Substitutions in a nanobody designed against a HypC/HybG/HupF family chaperone

The target was a HypC/HybG/HupF family hydrogenase formation chaperone from the TACK group.

Target sequence: MCLAVPAKVVEIVGDSAKVDFGSGVLREVNIALLEKVEKGNYVLVHAGYAIQLLDEKEAEETLRLWRELLEEAEIVGVEKDED

Starting nanobody (numbered sequentially along the chain): DVQLVESGGGLVQAGGSLRVSCAASGRTDSTITMGWFRQAPGKEREFVAAIQWVPGTTYYADSVKGRFTISRDSAKNTVYLQMNSLKPEDTAVYYCAASEVYSNNKGRRASDYAYWGQGTQVTVSS

Folding the sequences together gives this model.
């Protein structure tokens, strides 16, 4: 299943951004597919790329739902697989 | 919240060189891209060059590539445009611009810039 995960843009450097998927841990993603990005925007991330800009209300609900899914799956330990 | 002041414009003979500067002040810590645009009388404003503040990547209009160089001095919050091999067609008012928003158009679109200087006149005589 190919999923796009919501994240918040925290820092922008060149064509990349550090984003937060809701845990406070920042990951680097490429943002060059998006026309415009600001700090504080929410984006959908797939395969290391931000592929869509979300409005703030939808992003907050999507992040909440994703967090609930992860907690119900009881993900334990450190997941290192990125692809 | 960012103020931009251009300087260094003037009159120069064709084939000559000129360096214009743009000093940024105020809240400059959010600047992502700075650029140079120009406008000749009776023409629309056109893109000349841009620089991403971090990591310093530069972009040029085809009409100036190889002749103009954009650069920055981070300590002085200043952007420069070195113009060599000047032609009468380069005659224009040169404007400095700054953006706090990432854009994937490599700084080429004027509407993406929120802050603009007053402009400095460059005149190239034949």
């Amino acid at each position: 299943m190919c999923l796009a995960v919501p994240a918040k843009v925290v820092e922008i450097v060149g064509d990349s951004a550090k984003v937060d998927f809701g845990s406070g841990v920042l990951r680097e993603v490429n943002i060059a597919l998006l026309e415009k990005v600001e700090k504080g925007n929410y984006v959908l991330v797939h395969a290391g790329y931000a592929i869509q800009l979300l409005d703030e209300k939808e992003a907050e609900e999507t992040l909440r739902l994703w967090r609930e899914l992860l907690e119900e799956a009881e993900i334990v330990g450190v997941e290192k697989d990125e692809d | 919240d960012v103020q931009l002041v251009e300087s260094g414009g003037g009159l120069v003979q064709a084939g000559g060189s000129l360096r214009v500067s743009c000093a940024a002040s105020g809240r400059t810590d959010s600047t992502i891209t700075m650029g140079w645009f120009r406008q000749a009388p009776g023409k629309e404003r056109e893109f000349v060059a841009a620089i991403q503040w971090v990591p310093g990547t530069t972009y040029y209009a085809d009409s100036v590539k190889g002749r103009f160089t954009i650069s920055r001095d981070s300590a002085k919050n200043t952007v420069y445009l070195q113009m060599n091999s000047l032609k009468p067609e380069d005659t224009a008012v040169y404007y400095c611009a700054a953006s706090e928003v990432y854009s994937n158009n490599k700084g080429r679109r004027a509407s993406d810039y929120a802050y603009w200087g007053q402009g400095t006149q460059v005149t190239v005589s034949s």

All structures and binding effects described here were computed, and none was measured in a laboratory.

Round 1 tried N104→H + R109→I, both in the nanobody's CDR3, and the modelled interface deteriorated sharply against the parent, the best design so far. N104 had hydrogen-bonded to the backbone of target A32 and L34 and paired backbone to backbone with target E35, while R109 formed a salt bridge with E35. The variant could not be placed reliably. Either the bulkier histidine or the lost charge might have been responsible.

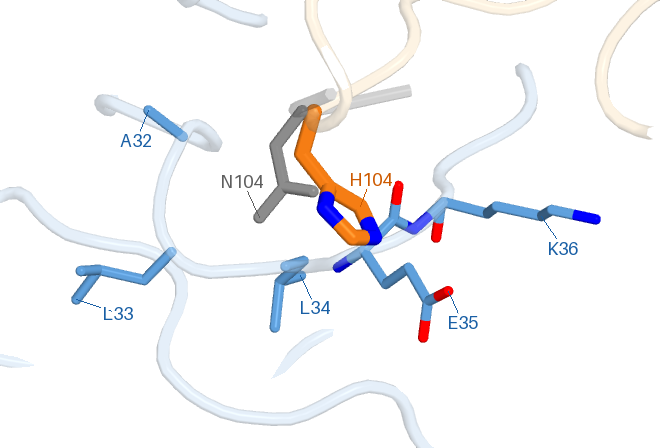
N104→H laid onto the parent's pose near target A32, L34 and E35, with the old side chain gray, the new one orange and target residues blue. These views use one predicted model apiece and draw its polar contacts as dashes; the discussion ignores those that don't recur across predictions.

In round 2, Y102→N + R109→K was strongly disfavored by the calculation. Y102, in CDR3, had rested against target I12, D15, I31, A32 and V37, with a hydrogen bond to D15 and a backbone pairing with V37. No dependable pose emerged. Since lysine kept the charge at 109, the likelier problem was that asparagine could not cover this largely hydrophobic patch.

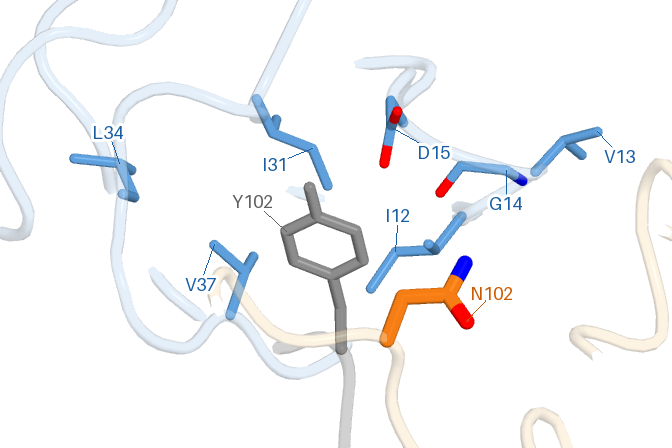
Y102→N laid onto the parent's pose among target I12, D15, I31 and V37.

Round 3 brought Q52→F + P55→G in CDR2 and came out level in the prediction, so the parent stayed. Both original residues had only grazed the target around G14. The phenylalanine settled against target G14, the glycine brushed target V13, and nanobody Y102 lost contact with target A32. These small shifts may have offset each other.

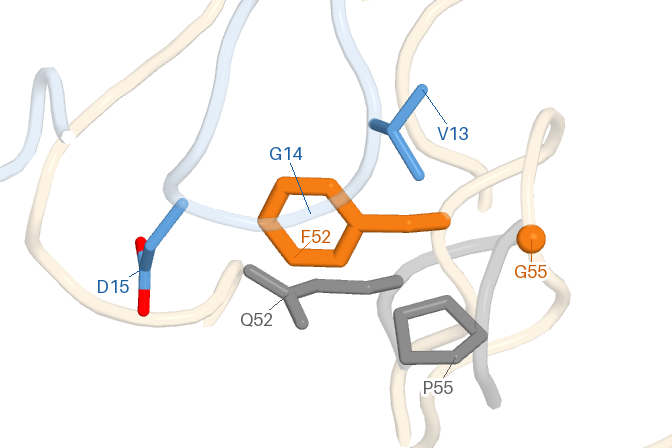
Q52→F + P55→G beside target V13, G14 and D15.

P55→Q + Y102→D, in round 4, was predicted to be severely damaging, and the binding mode became uncertain. P55 had little contact to lose. Aspartate at 102, however, removed the ring and would have put a negative charge near target D15 and its hydrophobic neighbors, making it the more plausible cause.

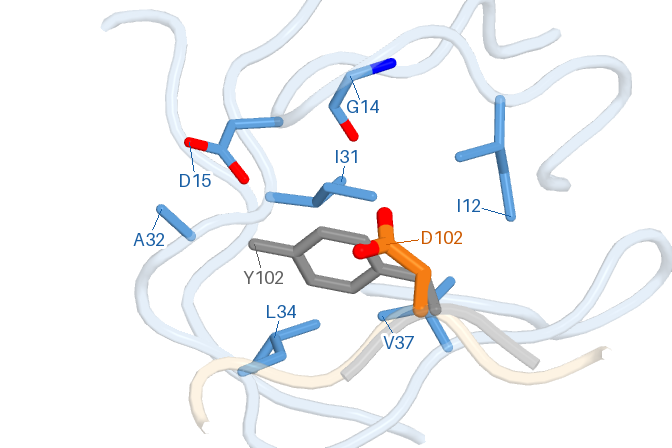
Y102→D laid onto the parent's pose near target I12, D15, I31 and V37.

Round 5 tested N104→D + R109→L, which came out far behind in the prediction, with no trustworthy pose. Aspartate has asparagine's shape but lacks the amide NH2 that can donate hydrogen bonds to backbone carbonyls. Together with the loss of arginine, it also made CDR3 more negative opposite target E35, which may have been unfavorable.

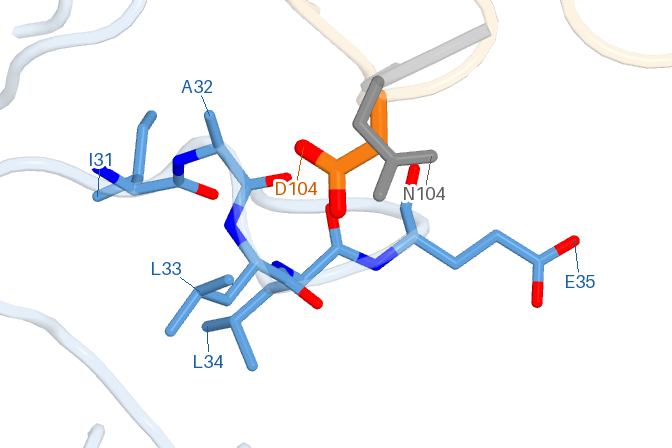
N104→D laid onto the parent's pose beside target A32, L34 and E35.

With V54→L + Y102→R in round 6, the modelled interface again deteriorated badly, and its geometry was unresolved. V54, in CDR2, had bonded to target G14 through its backbone, which leucine could also do. Arginine might complement target D15, but a flexible, charged chain was probably a poor replacement for a ring against target I12, I31 and V37.

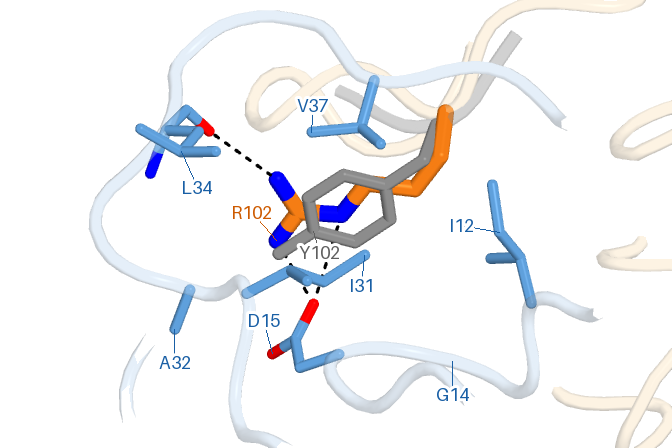
Y102→R with target I12, D15, I31 and V37.

The calculation heavily disfavored V101→Q + N104→Y in round 7. V101, in CDR3, had nestled against target K36 and E38. Glutamine made that position longer and polar, while tyrosine put a large ring where a small amide had met the target backbone. With no reliable pose, the two effects could not be separated.

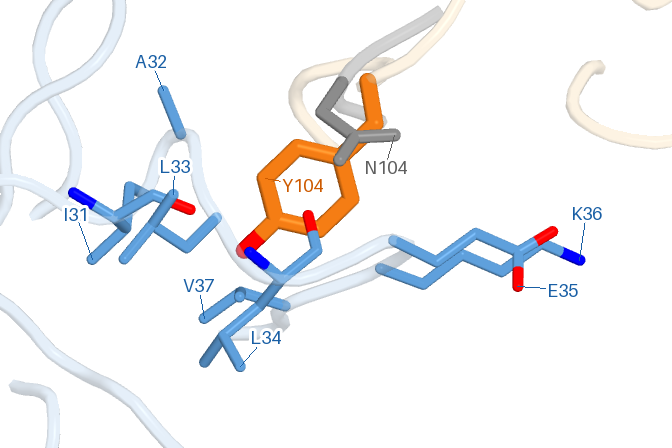
N104→Y laid onto the parent's pose near target A32, L34, E35 and K36.

Round 8, I32→V + R109→P, was predicted to be tolerated, with no real gain, and the parent was retained. Valine at CDR1 position 32 kept isoleucine's contact with target I12. Proline gave up the salt bridge to target E35 and made no lasting contact. That bridge therefore looked dispensable, pointing to positions 102 and 104 as the main trouble in rounds 1, 2 and 5.

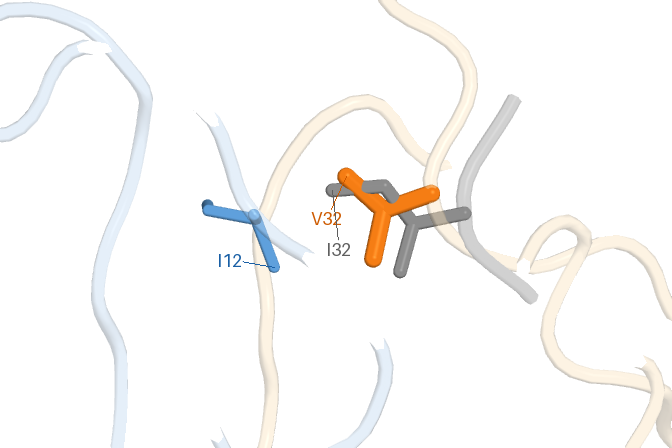
I32→V next to target I12.

In round 9, S103→L + N104→G fell far behind in the prediction and gave no convincing complex. S103, in CDR3, had only skimmed target E35. Glycine removed the side chain that met target A32 and L34 and may have loosened the loop, although the larger leucine could also have contributed.

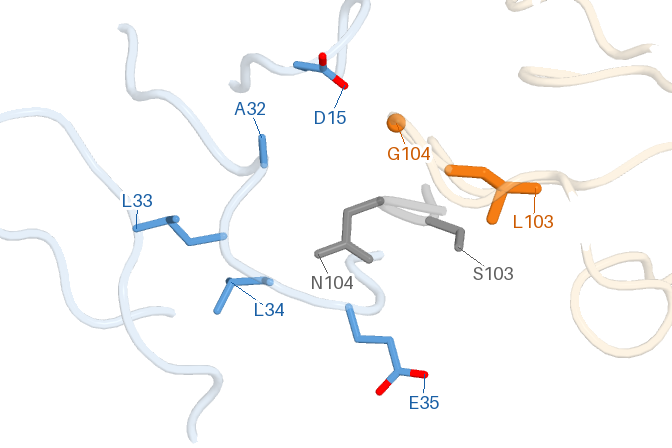
S103→L + N104→G laid onto the parent's pose near target A32, L34 and E35.

Round 10 combined I32→V + N104→S and was predicted to be highly damaging, leaving the pose undetermined. Because I32→V had been tolerated in round 8, serine was the probable cause. Being small and polar was apparently not enough at 104, perhaps because a short hydroxyl could not reproduce asparagine's fit along the target loop.

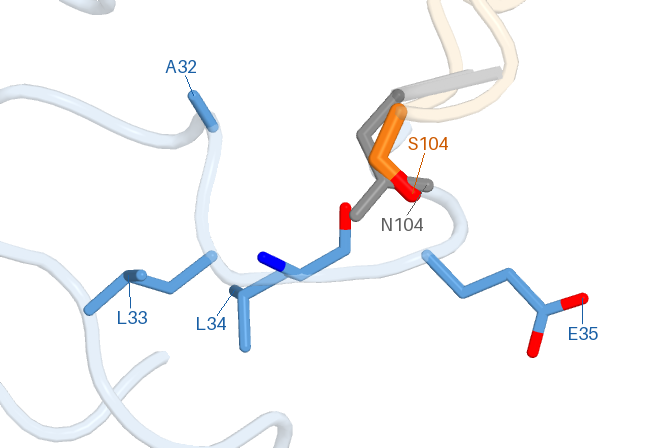
N104→S laid onto the parent's pose beside target A32, L34 and E35.

For P55→L + D112→F, in round 11, the modelled interface deteriorated steeply and the nanobody found no well-defined position. Phenylalanine removed the salt bridge between CDR3 residue D112 and target K36, and leucine replaced a rigid proline that had lightly touched target G14. Altered loop shapes were possible, but the contacts did not settle the cause.

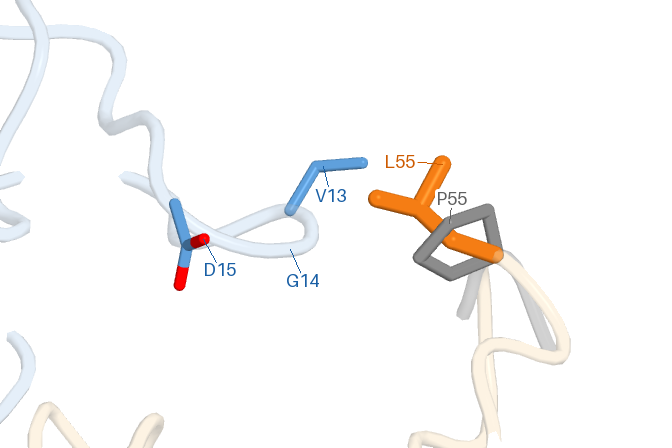
P55→L laid onto the parent's pose near target V13, G14 and D15.

V101→Y + N104→T was strongly disfavored by the calculation in round 12, again without a credible pose. Tyrosine may have been too large for valine's place against target K36 and E38. Threonine, like serine, offered the target's A32 to E35 loop a short hydroxyl in place of an amide.

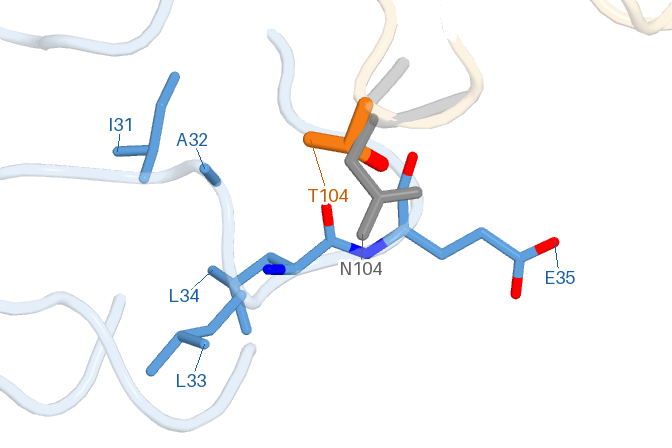
N104→T laid onto the parent's pose beside target A32, L34 and E35.

Round 13 paired V54→L + V101→T and came out well behind in the prediction, with the binding mode unclear. Threonine is nearly valine's shape but swaps a methyl for a hydroxyl. If it was responsible, the contact with target K36 and E38 probably relied on the nonpolar stems of those charged side chains.

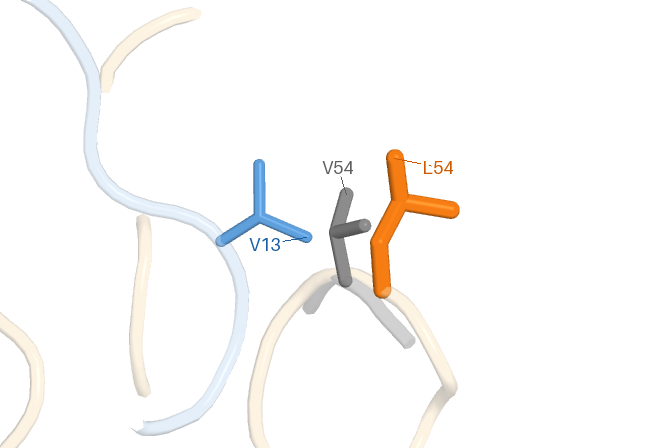
V54→L laid onto the parent's pose next to target V13.

In round 14, Q52→L + N104→W was predicted to be very damaging, and no reliable placement was found. Q52 had been marginal to the interface and had accepted phenylalanine in round 3. Suspicion therefore fell on tryptophan, which was probably too bulky where asparagine had lain close to the target backbone.

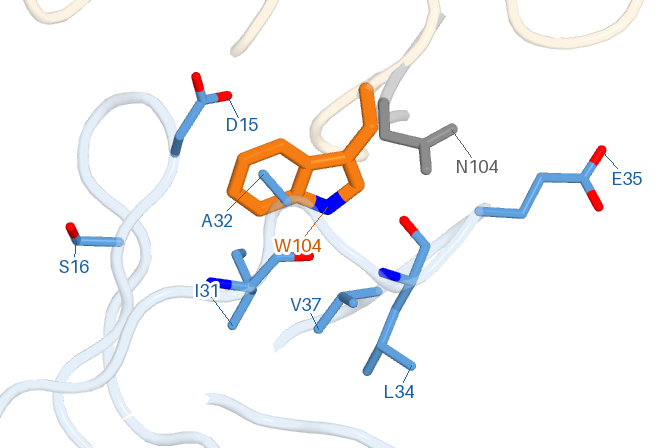
N104→W laid onto the parent's pose near target I31, A32, L34 and E35.

Round 15 tried V54→L + S103→H, and the modelled interface improved, making this the new parent. L54 kept the backbone bond to target G14 and also reached target E11 and V13 on the adjoining strand. H103 lay against target K36, whereas serine had only skimmed E35, and nanobody P55 moved against target V13. The added surface contact apparently outweighed the loss of the D112 salt bridge to target K36 and of Y102's contact with target A32. Neither substitution could be credited alone, but leucine's acceptance here implicated Y102→R and V101→T in rounds 6 and 13.

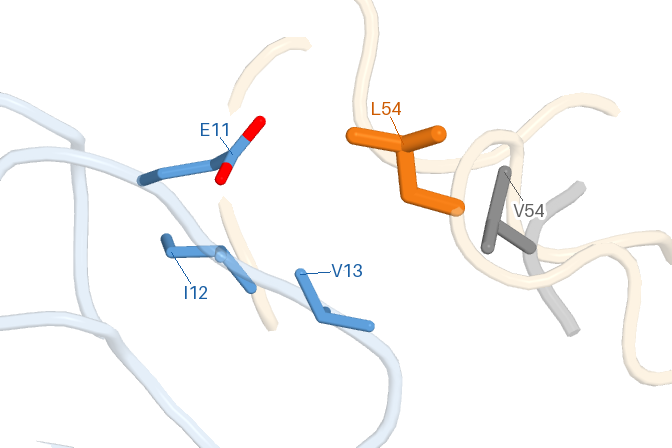
V54→L alongside target E11, I12 and V13.

I32→F + E100→Q, in round 16, came out behind the new parent in the prediction. Phenylalanine kept the contact with target I12 and extended to G14, while glutamine at CDR3 position 100 lost glutamate's faint contact with target E38. These contacts did not explain the decline.

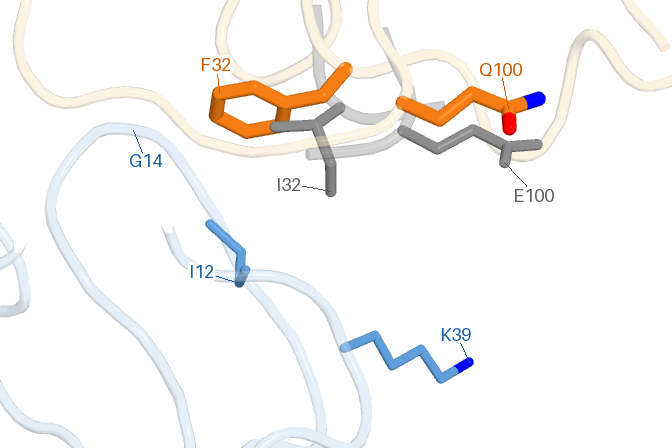
I32→F + E100→Q with target I12, G14 and K39.

Round 17 made the conservative pair I32→L + V101→I, and the calculation disfavored it strongly, yielding no dependable pose. Leucine moved the branch point of the side chain facing target I12, and isoleucine added a carbon against target K36 and E38. Both remained hydrophobic, so exact shape seemed to matter at one or both positions.

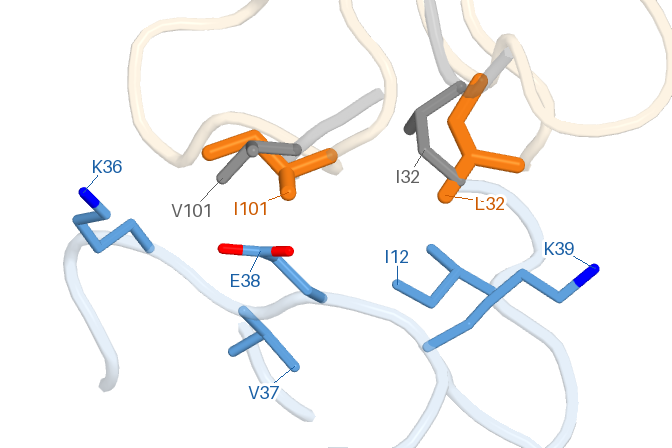
I32→L + V101→I laid onto the parent's pose near target I12, K36 and E38.

In round 18, Y102→W + K106→H was predicted to be advantageous and became the parent. W102 kept tyrosine's contacts and hydrogen bonds, added contact with target A32 and K36, and hydrogen-bonded to the backbone of target G14. The larger ring seemed to fill the patch better while still offering a donor. In CDR3, H106 rested against target D15 and hydrogen-bonded to it, where lysine had hardly reached it. Nanobody Q52 also gained a bond to the G14 backbone. The two substitutions were not tested separately.

Meanwhile, R109 lost its salt bridge, and N104 lost its bonds to the backbone of target A32 and L34 while staying paired with E35. Those bonds alone were thus unlikely to explain the preference for asparagine, and its fit or influence on loop shape may also have mattered.

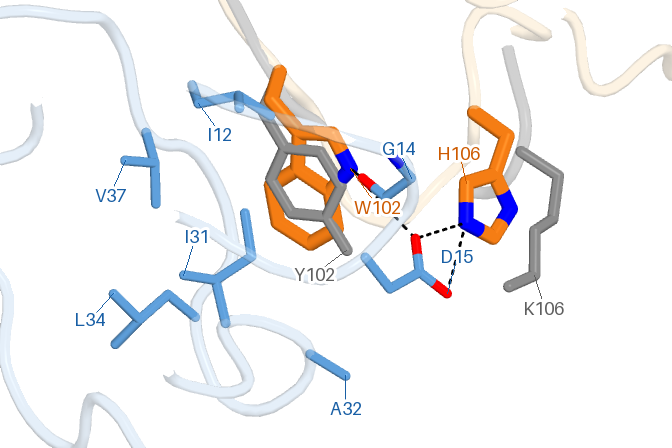
Y102→W + K106→H among target I12, G14, D15, I31, A32 and V37.

With D29→T + L54→F in round 19, the modelled interface deteriorated, and the parent was kept. Phenylalanine preserved the backbone bond to target G14 but lost leucine's contacts with target E11 and V13, suggesting that a rigid ring fitted the strand less well. Threonine, in CDR1, also lost aspartate's slight contact with target K39.

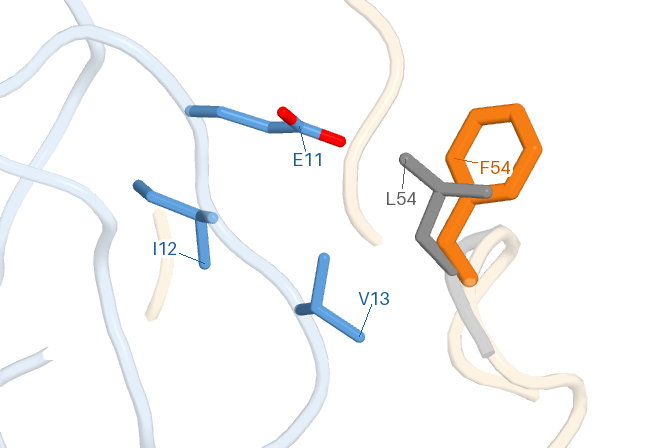
L54→F beside target E11, I12 and V13.

The best design overall came from round 18 and carried V54→L + Y102→W + S103→H + K106→H. It came out far ahead of the starting nanobody in the prediction, with a confidently modelled interface.

Final nanobody: DVQLVESGGGLVQAGGSLRVSCAASGRTDSTITMGWFRQAPGKEREFVAAIQWLPGTTYYADSVKGRFTISRDSAKNTVYLQMNSLKPEDTAVYYCAASEVWHNNHGRRASDYAYWGQGTQVTVSS

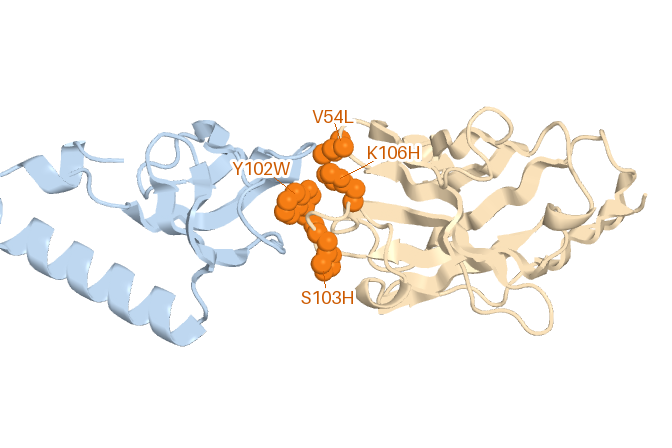
The final complex, with the target pale blue, the nanobody pale orange and side chains that differ from the start shown as orange spheres.

Against this target, the predictions favored a large aromatic with a hydrogen-bond donor at nanobody position 102, covering target I12, I31 and V37 and bonding to D15. The best design had tryptophan there, with histidines at 103 and 106 meeting target K36 and D15. Valine at 101 and asparagine at 104 were best left alone, since every variant replacing either fared much worse, though always alongside a second substitution. Leucine at 54 suited target E11 and V13, and a beta-branched isoleucine or valine at 32 suited target I12. Backbone pairings from nanobody 54, 102 and 104 to target G14, V37 and E35 persisted from start to finish.

The calculations argued against small polar or charged residues at 102 and, less firmly, against phenylalanine at 32 or 54. Although the target site was rich in charges, the best design did without both original salt bridges. The predictions favored close-fitting side chains and well-placed hydrogen bonds instead.